# Fitting a minibinder to a TIM barrel domain

One arginine stood out at this site. It sat on a helix of the target, paired with a binder glutamate while a binder arginine lay close by, despite their like charges. The target was a xylose isomerase-like TIM barrel domain-containing protein from the FCB group, and the binder was a 65-residue miniprotein.

Target sequence: MLQRERAALSKRDRGHKGSSRRPKQDSTVCERVGSPRVKLLYDIYHMQIMEGDVIRTIRENIRWIGHFHTAGNPGRNEIDQSQELNYSAICRAIAETGYKLYIGHEFRPKSDPIEALRRAFEICDQ

Starting binder: MRRLQPRVARWDEDDGIFYPVMDDVVILFVDDDDDIDGLIEEVVERARELDRQGRSVIIVFRKFR

Here is the predicted structure of the unmutated complex.
């Protein structure tokens, strides 16, 4: 069942457009709060596009990460052999850190959706 | 392997996309523009408030959605 709650910051505090944020500033929030209940999303698809160095970054920052999103690049499609990220290696690296939370899939399949998701699950089950 | 809908993914038939499901967490969406330092202070304050309430929080900067 879907059990999500959302909160949004005030729009008046977000007046300018067009800039993107560096991941190290994201971890500053977690460091300042200092609680295991407050974590970041690491979206592997977007982070590869913005800065790469995915496995090293995950290992160095795993203590601040509470959720991952996956998608194939380019195209935000399934995470199969037709896209450029090595998800089996990435997921193995995540598992080796002792990470016990979830990896979430967020992609637009080009093939049968159920089979695409099944394959994504198998690739990430390291 | 059984054919099952994974617990952390939801199929959106209208958009043709899978969305992750994150149960029992508050998601703080942050619209990170040029005033990011001011936003960081607000996010810290809000996250601390939620933490005091015993809530689990995932922080998502706008560029990741």
């Amino acid at each position: 069942m879907l059990q999500r709650e959302r909160a949004a910051l005030s729009k008046r505090d977000r007046g300018h457009k067009g800039s993107s944020r560096r991941p190290k500033q994201d971890s500053t929030v977690c460091e300042r709060v200092g609680s295991p209940r407050v974590k970041l999303l690491y979206d592997i698809y977007h982070m590869q596009i913005m800065e790469g160095d995915v496995i090293r970054t995950i290992r160095e920052n795993i203590r601040w990460i509470g959720h991952f999103h996956t998608a194939g690049n380019p195209g935000r499609n399934e995470i199969d052999q037709s896209q450029e990220l090595n998800y089996s290696a990435i997921c193995r690296a995540i598992a080796e850190t002792g990470y016990k939370l979830y990896i979430g899939h967020e992609f637009r399949p080009k093939s049968d959706p159920i089979e695409a998701l099944r394959r994504a699950f198998e690739i990430c089950d390291q | 392997m059984r054919r099952l809908q994974p617990r952390v993914a939801r199929w959106d038939e209208d958009d043709g996309i899978f969305y992750p499901v994150m149960d029992d967490v508050v998601i703080l969406f942050v619209d990170d523009d040029d005033d990011i330092d001011g936003l960081i202070e607000e996010v810290v304050e809000r996250a601390r408030e939620l933490d005091r309430q015993g809530r689990s929080v995932i922080i998502v900067f706008r560029k990741f959605r």

That arginine was the target's R32, and the binder's first helix lay across it. The binder's second strand paired with the target's backbone at F107, and its fourth strand did so at R37, K39 and L41.

All structures and effects on binding described here were computed, and none was measured. Each candidate was made from the baseline, the leading design at that point, and compared with it.

## 1. I17M + K63A

For the I17M + K63A variant, the interface was predicted to bind better. On the binder's second strand, I17 had rested against the target's F107 and R108. The more flexible methionine kept both and also reached target R76 and E106. Shortening K63, in a binder loop, gave up target M50 and left only a glancing touch on target R14.

Methionine's reach was a plausible source of the gain, but neither mutation was tested alone. Both entered the baseline.

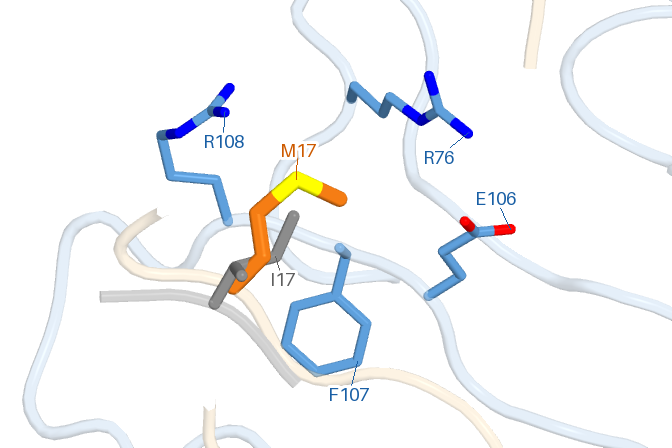
I17M beside target R76, E106, F107 and R108, with the old side chain gray, the new one orange and target residues blue. The close-ups each come from a single predicted structure, whose polar contacts are dashed; a bond that most other predictions lack is treated as absent in the text.

## 2. I59V

By the model's reckoning, I59V made a stronger binder than the baseline. This fourth-strand residue kept its backbone hydrogen bonds to target K39 and L41 and its contact with L40, but drew back from target V29 and V38. Binder F61 picked up target Q25.

Valine suits a strand as well as isoleucine does, and its smaller size may have eased a tight fit. I59V was carried forward.

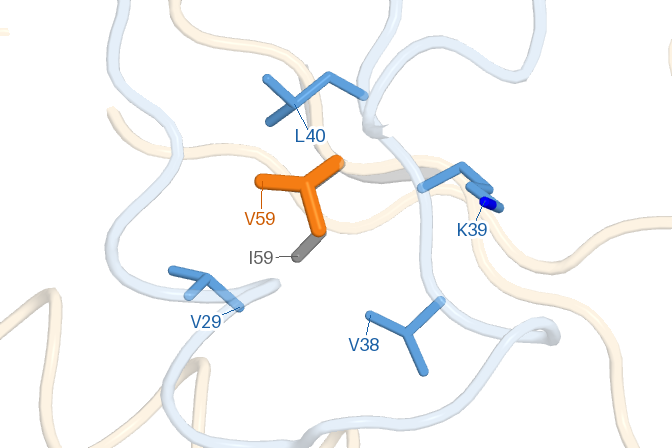
I59V with target V29, V38, K39 and L40.

## 3. L4F

Our model estimated that L4F left binding essentially unchanged. In the binder's N-terminal loop, leucine had touched target I103, and the ring spread further, to A95, Y99, K100 and C124. Covering more of this largely hydrophobic patch brought no evident benefit, so leucine stayed.

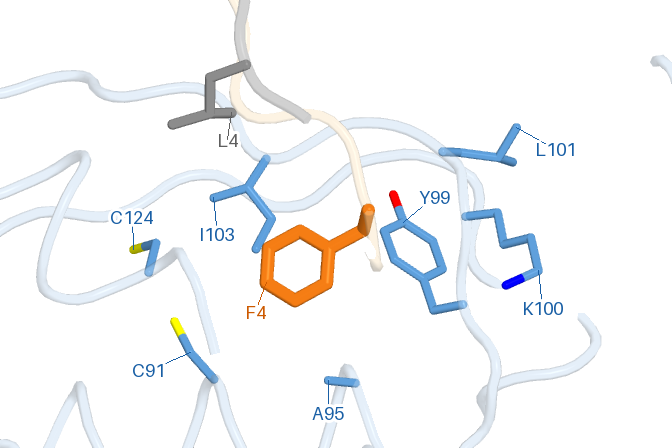
L4F, with the old binder laid onto the new pose, near target A95, Y99, K100, I103 and C124.

## 4. L4F + S56D

With L4F + S56D included, the binder was expected to track the baseline closely. F4 again extended beyond target I103, this time to I94, A95, Y99 and C124. Aspartate at binder loop position 56 might have paired with target R37, but it only grazed that residue, as serine had. Neither mutation was kept.

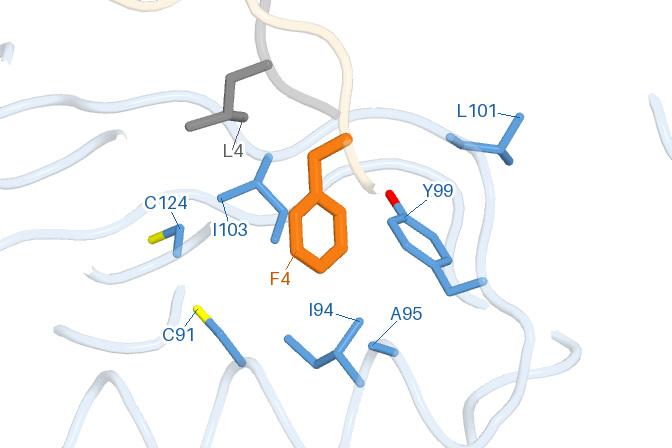
L4F, with the old binder superposed on the new pose, among target I94, A95, Y99, I103 and C124.

## 5. D15Y + D51S

In the D15Y + D51S variant, the binder's modelled hold on the target was far weaker. Binder loop position 15 kept its hydrogen bond to target R108, which ran through the backbone. On the binder's first helix, serine retained D51's hydrogen bond to target S35 but lost both the salt bridge and the backbone hydrogen bond with R37.

The missing charge pair was the likelier cause, although the tyrosine could not be cleared. The pair was dropped.

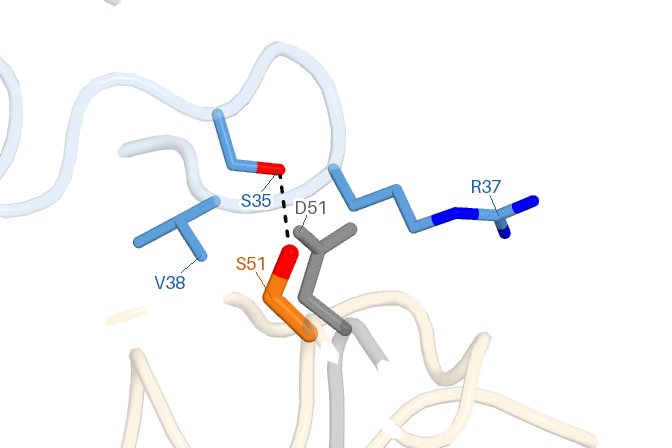
D51S facing target S35, R37 and V38.

## 6. D32E + A47S

Per the model, binding after D32E + A47S fell far below the baseline. The complex could not be placed with confidence, so there were no new contacts to interpret. Binder D32 had been a loop residue without a steady partner, whereas A47, on the first helix, had sat against target V38.

A hydroxyl may have been unwelcome at that nonpolar spot, but the two effects could not be separated. Both mutations were discarded.

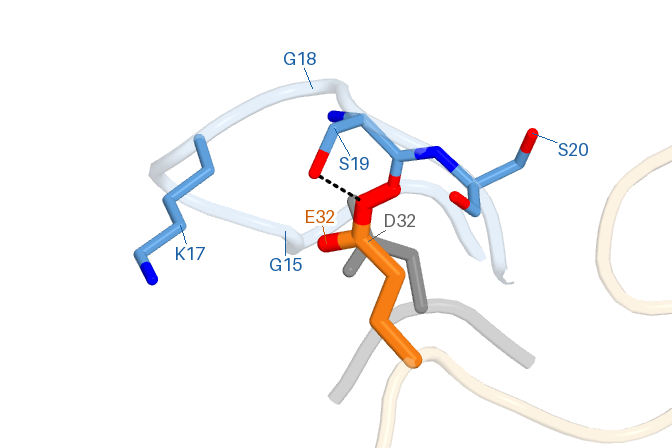
D32E with target G15, K17, G18, S19 and S20.

## 7. L4F + Q5A

The L4F + Q5A interface was predicted to bind about as well as the baseline's. Here F4 found no lasting partner, giving up target I103. Next along the binder loop, alanine lost Q5's contact with target Y102 and merely brushed F121. These side-chain contacts apparently contributed little in this baseline, which was retained.

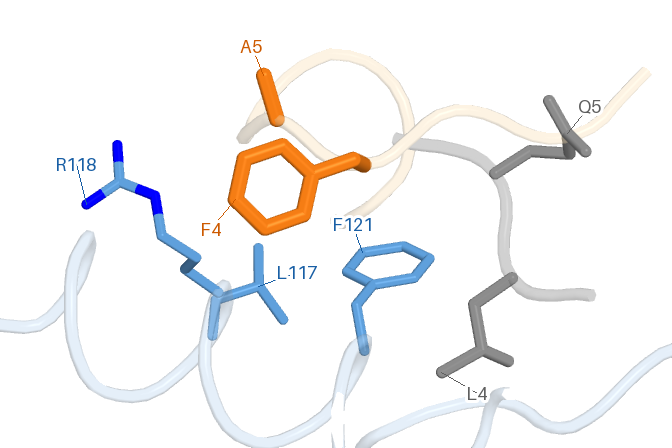
L4F + Q5A, with the old binder overlaid on the new pose, beside target L117, R118 and F121.

## 8. R48E

The R48E variant was, by the model's reckoning, a much weaker binder than the baseline. Reversing the charge near target R32 looked reasonable on electrostatics alone. However, binder R48 had also hydrogen-bonded to the backbone of R32 and leaned on target V33, and glutamate made no steady contact at all.

The pose shifted. Binder D37 replaced E41 as the salt-bridge partner of R32, and binder V43 and V44 came off target V29. Arginine's length and hydrogen-bond donors probably held the helix in register, and it stayed.

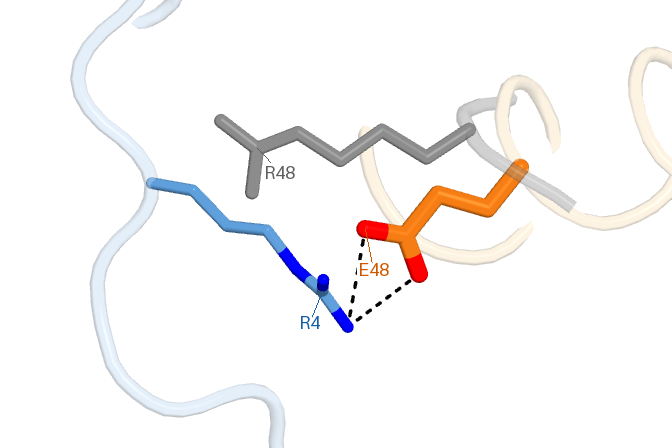
R48E, with the old binder laid onto the new pose, shown with target R4.

## 9. R2L

Our model estimated that R2L made no real difference to binding. The arginine, near the binder's N-terminus, had no regular partner, and leucine came to rest against target G98. A contact on so mobile an end was probably worth little, and it was not adopted.

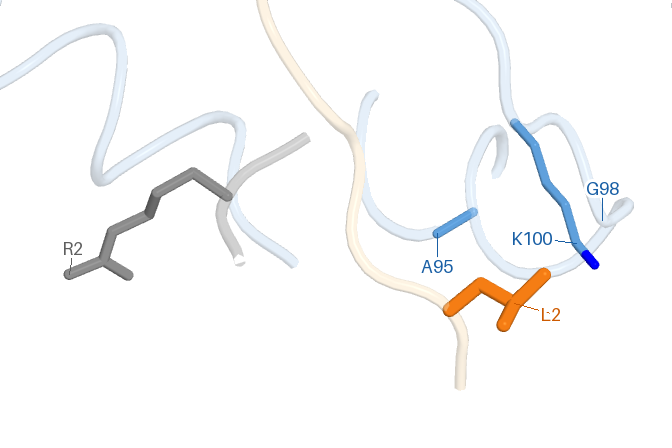
R2L, with the old binder superposed on the new pose, near target A95, G98 and K100.

## 10. E42R

Carrying E42R, the binder was expected to underperform the baseline. This first-helix glutamate had only skimmed target L9, and arginine held no steady contact. Elsewhere, binder F29 gained target R4 while F61 lost target Q25.

The contacts did not explain the decline, though extra positive charge may have been unfavorable near the target's basic N-terminal segment. Glutamate was retained.

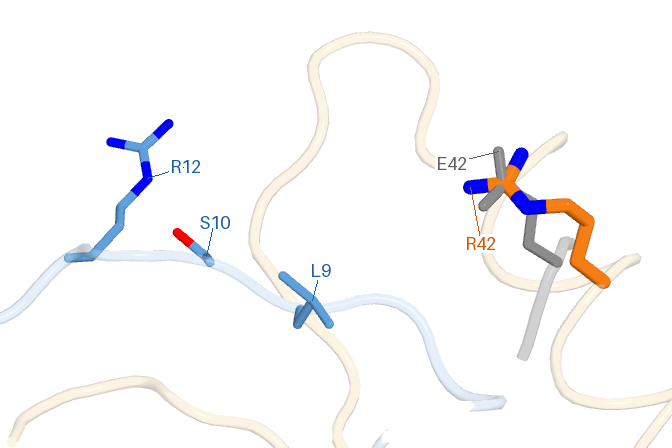
E42R with target L9, S10 and R12.

## 11. D33F + D35S

In the D33F + D35S variant, the computed hold on the target was much weaker. Binder D33 had lain against target K11, while phenylalanine only brushed K11 and R12. Position 35, in the same binder loop, had no steady contact before or after.

Removing two acids near a basic stretch may have cost electrostatic attraction, or disturbed the loop itself. Neither mutation could be singled out, and both were rejected.

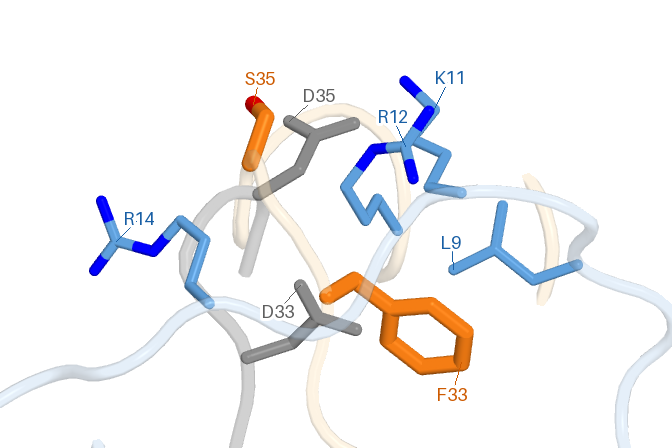
D33F + D35S near target L9, K11, R12 and R14.

## 12. D31E

After D31E, predicted binding moved neither up nor down. This third-strand acid had grazed target L9, and the longer one also grazed P23, which binder D32 and F61 now contacted too. With the charge preserved and the contact marginal, either acid seemed to serve. The baseline stood.

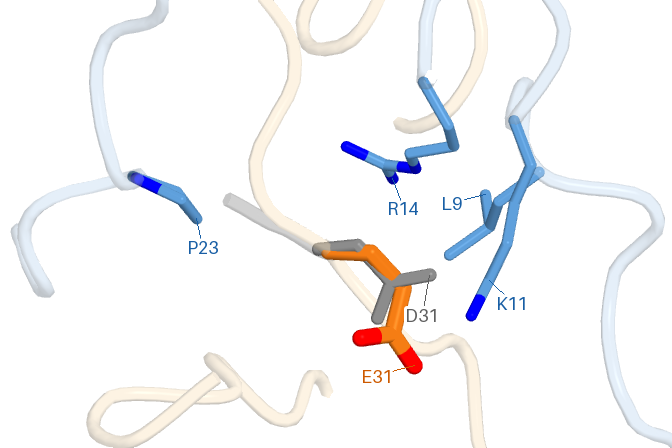
D31E with target L9, K11, R14 and P23.

## 13. F29E

For the F29E variant, the interface was computed to bind much as before. On the binder's third strand, F29 had rested against target R6. Glutamate kept that contact, formed salt bridges with target R4 and R6, and paired its backbone with target E5 and A7. Binder F64 meanwhile lost target H46.

The charges were well matched, but exposed salt bridges often barely repay the cost of shedding water. F29E was not kept.

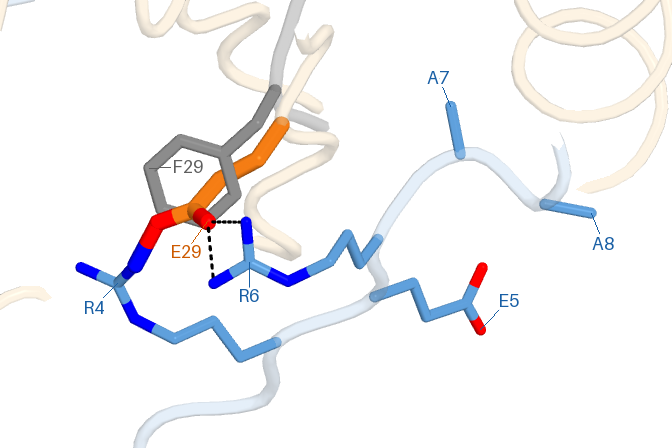
F29E alongside target R4, E5, R6, A7 and A8.

## 14. F29Q + F64Y

The model reckoned F29Q + F64Y about as good a binder as the baseline. Glutamine made the same backbone pairing and R6 contact as glutamate had, with a hydrogen bond to target R4. At the binder's C-terminal end, tyrosine kept F64's contacts with target H46 and M50 but lost I49.

Position 29 thus appeared tolerant of aromatic, acidic and neutral polar side chains. The baseline was left alone.

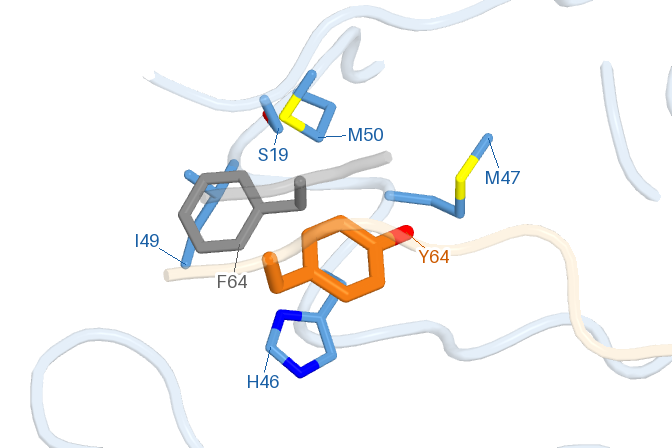
F64Y with target S19, H46, M47, I49 and M50.

## 15. A47G

Our model estimated that A47G diminished binding. The binder's alanine methyl had sat against target V38, whereas glycine made only faint contact with V33 and V38. Glycine also tends to loosen a helix.

This result and the earlier candidate containing serine were both consistent with a need for a small, nonpolar helix former here. Alanine stayed.

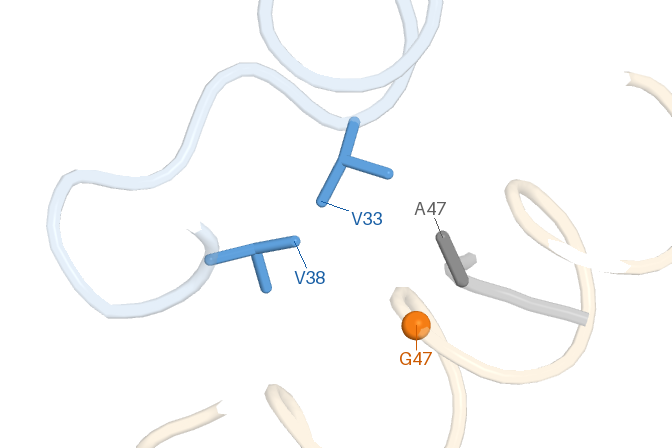
A47G opposite target V33 and V38.

## 16. V21A + D24E

With V21A + D24E in place, the binder was expected to fall far short of the baseline. These binder loop residues had only lightly touched target R4 and Y102, respectively, and both touches disappeared. Binder I27 and F29 actually gained backbone hydrogen bonds to the target's N-terminal segment.

The contacts did not account for so large a drop, which may have reflected the loop's own shape. Neither mutation was carried forward.

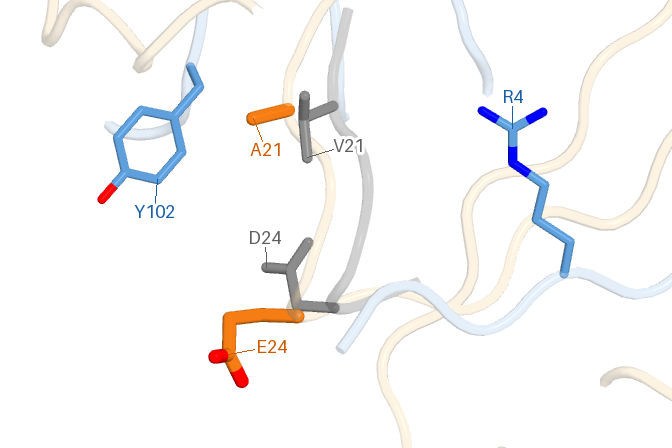
V21A + D24E with target R4 and Y102.

## 17. Y19L

In the Y19L variant, the predicted hold on the target was about the same. The binder's second-strand tyrosine had lain against target E106, while leucine just skimmed H105 and E106. The ring therefore seemed dispensable, but replacing it offered nothing, and it remained.

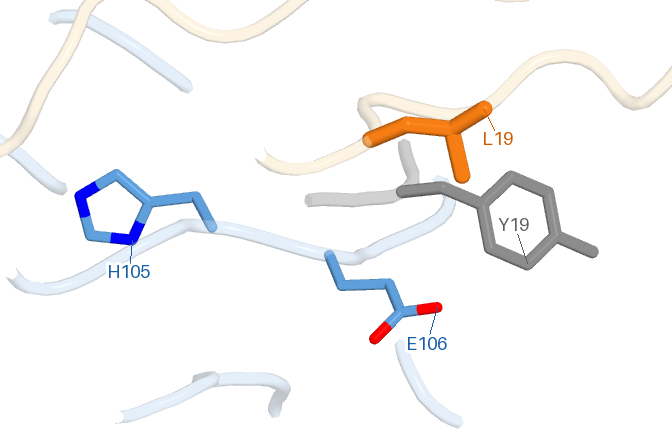
Y19L beside target H105 and E106.

## 18. I58L

Per the model, I58L moved binding upward from the baseline. On the binder's fourth strand, leucine kept the contacts with target K39, L41 and G66 and also engaged H67. Binder Q5 gained backbone pairing with target I103, D32 met target M50, and D37 hydrogen-bonded to target Q25. Binder V59 lost target L40, and F61 lost Q25.

Leucine branches farther from the backbone, which may have suited this surface, though the gain could also have come from the wider adjustments. I58L was kept.

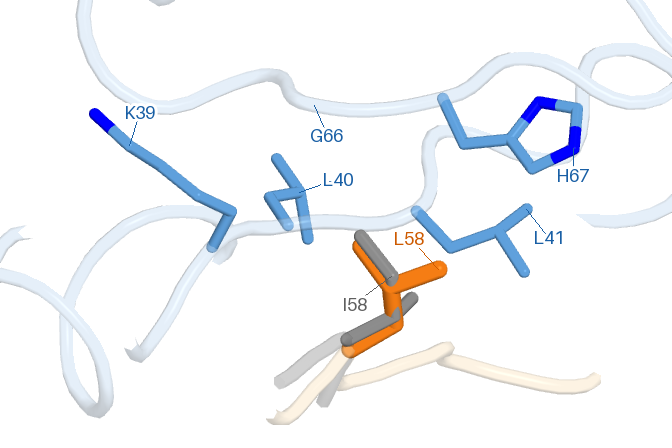
I58L with target K39, L40, L41, G66 and H67.

## What this target wants from a binder

The best design overall combined I17M + K63A + I59V + I58L. It was predicted to bind far better than the start, with a confidently modelled interface.

Final binder: MRRLQPRVARWDEDDGMFYPVMDDVVILFVDDDDDIDGLIEEVVERARELDRQGRSVLVVFRAFR

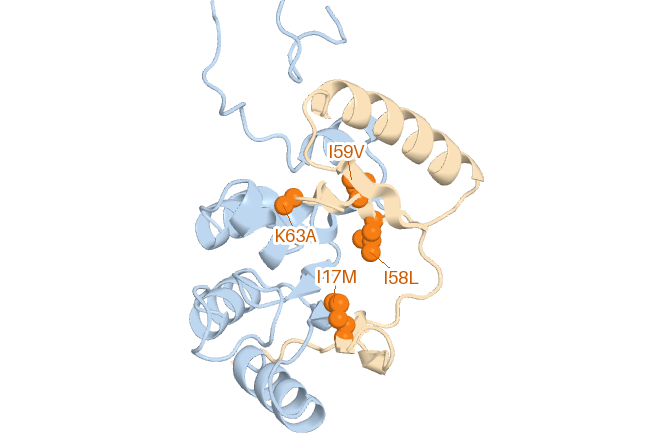
The whole final complex, with the target pale blue, the binder pale orange and side chains that differ from the start as orange spheres.

The predictions favored strand pairing backed by well-fitted hydrophobic side chains. Binder V57 and V59 paired with the target's R37 to L41 stretch, with leucine preferred at 58 and valine at 59. Binder F18 paired with target F107 and, with W11, covered P109 and P113, although neither aromatic was varied. Methionine at 17 and alanine at 63 were favored as a pair.

On the binder's first helix, the predictions favored alanine at 47 against target V38, arginine at 48 reaching the backbone of target R32, and probably aspartate at 51 for target R37. Binder E41 supplied the salt bridge to R32, and V43 and V44 covered target V29.

The predictions argued against reversing the charge at binder positions 42 or 48 and against glycine at 47. They also urged caution with the loop pairs V21/D24 and D33/D35, despite their sparse contacts. Extra contacts from binder positions 2, 4 and 29 brought no predicted gain, whereas small changes of shape on the fourth strand did.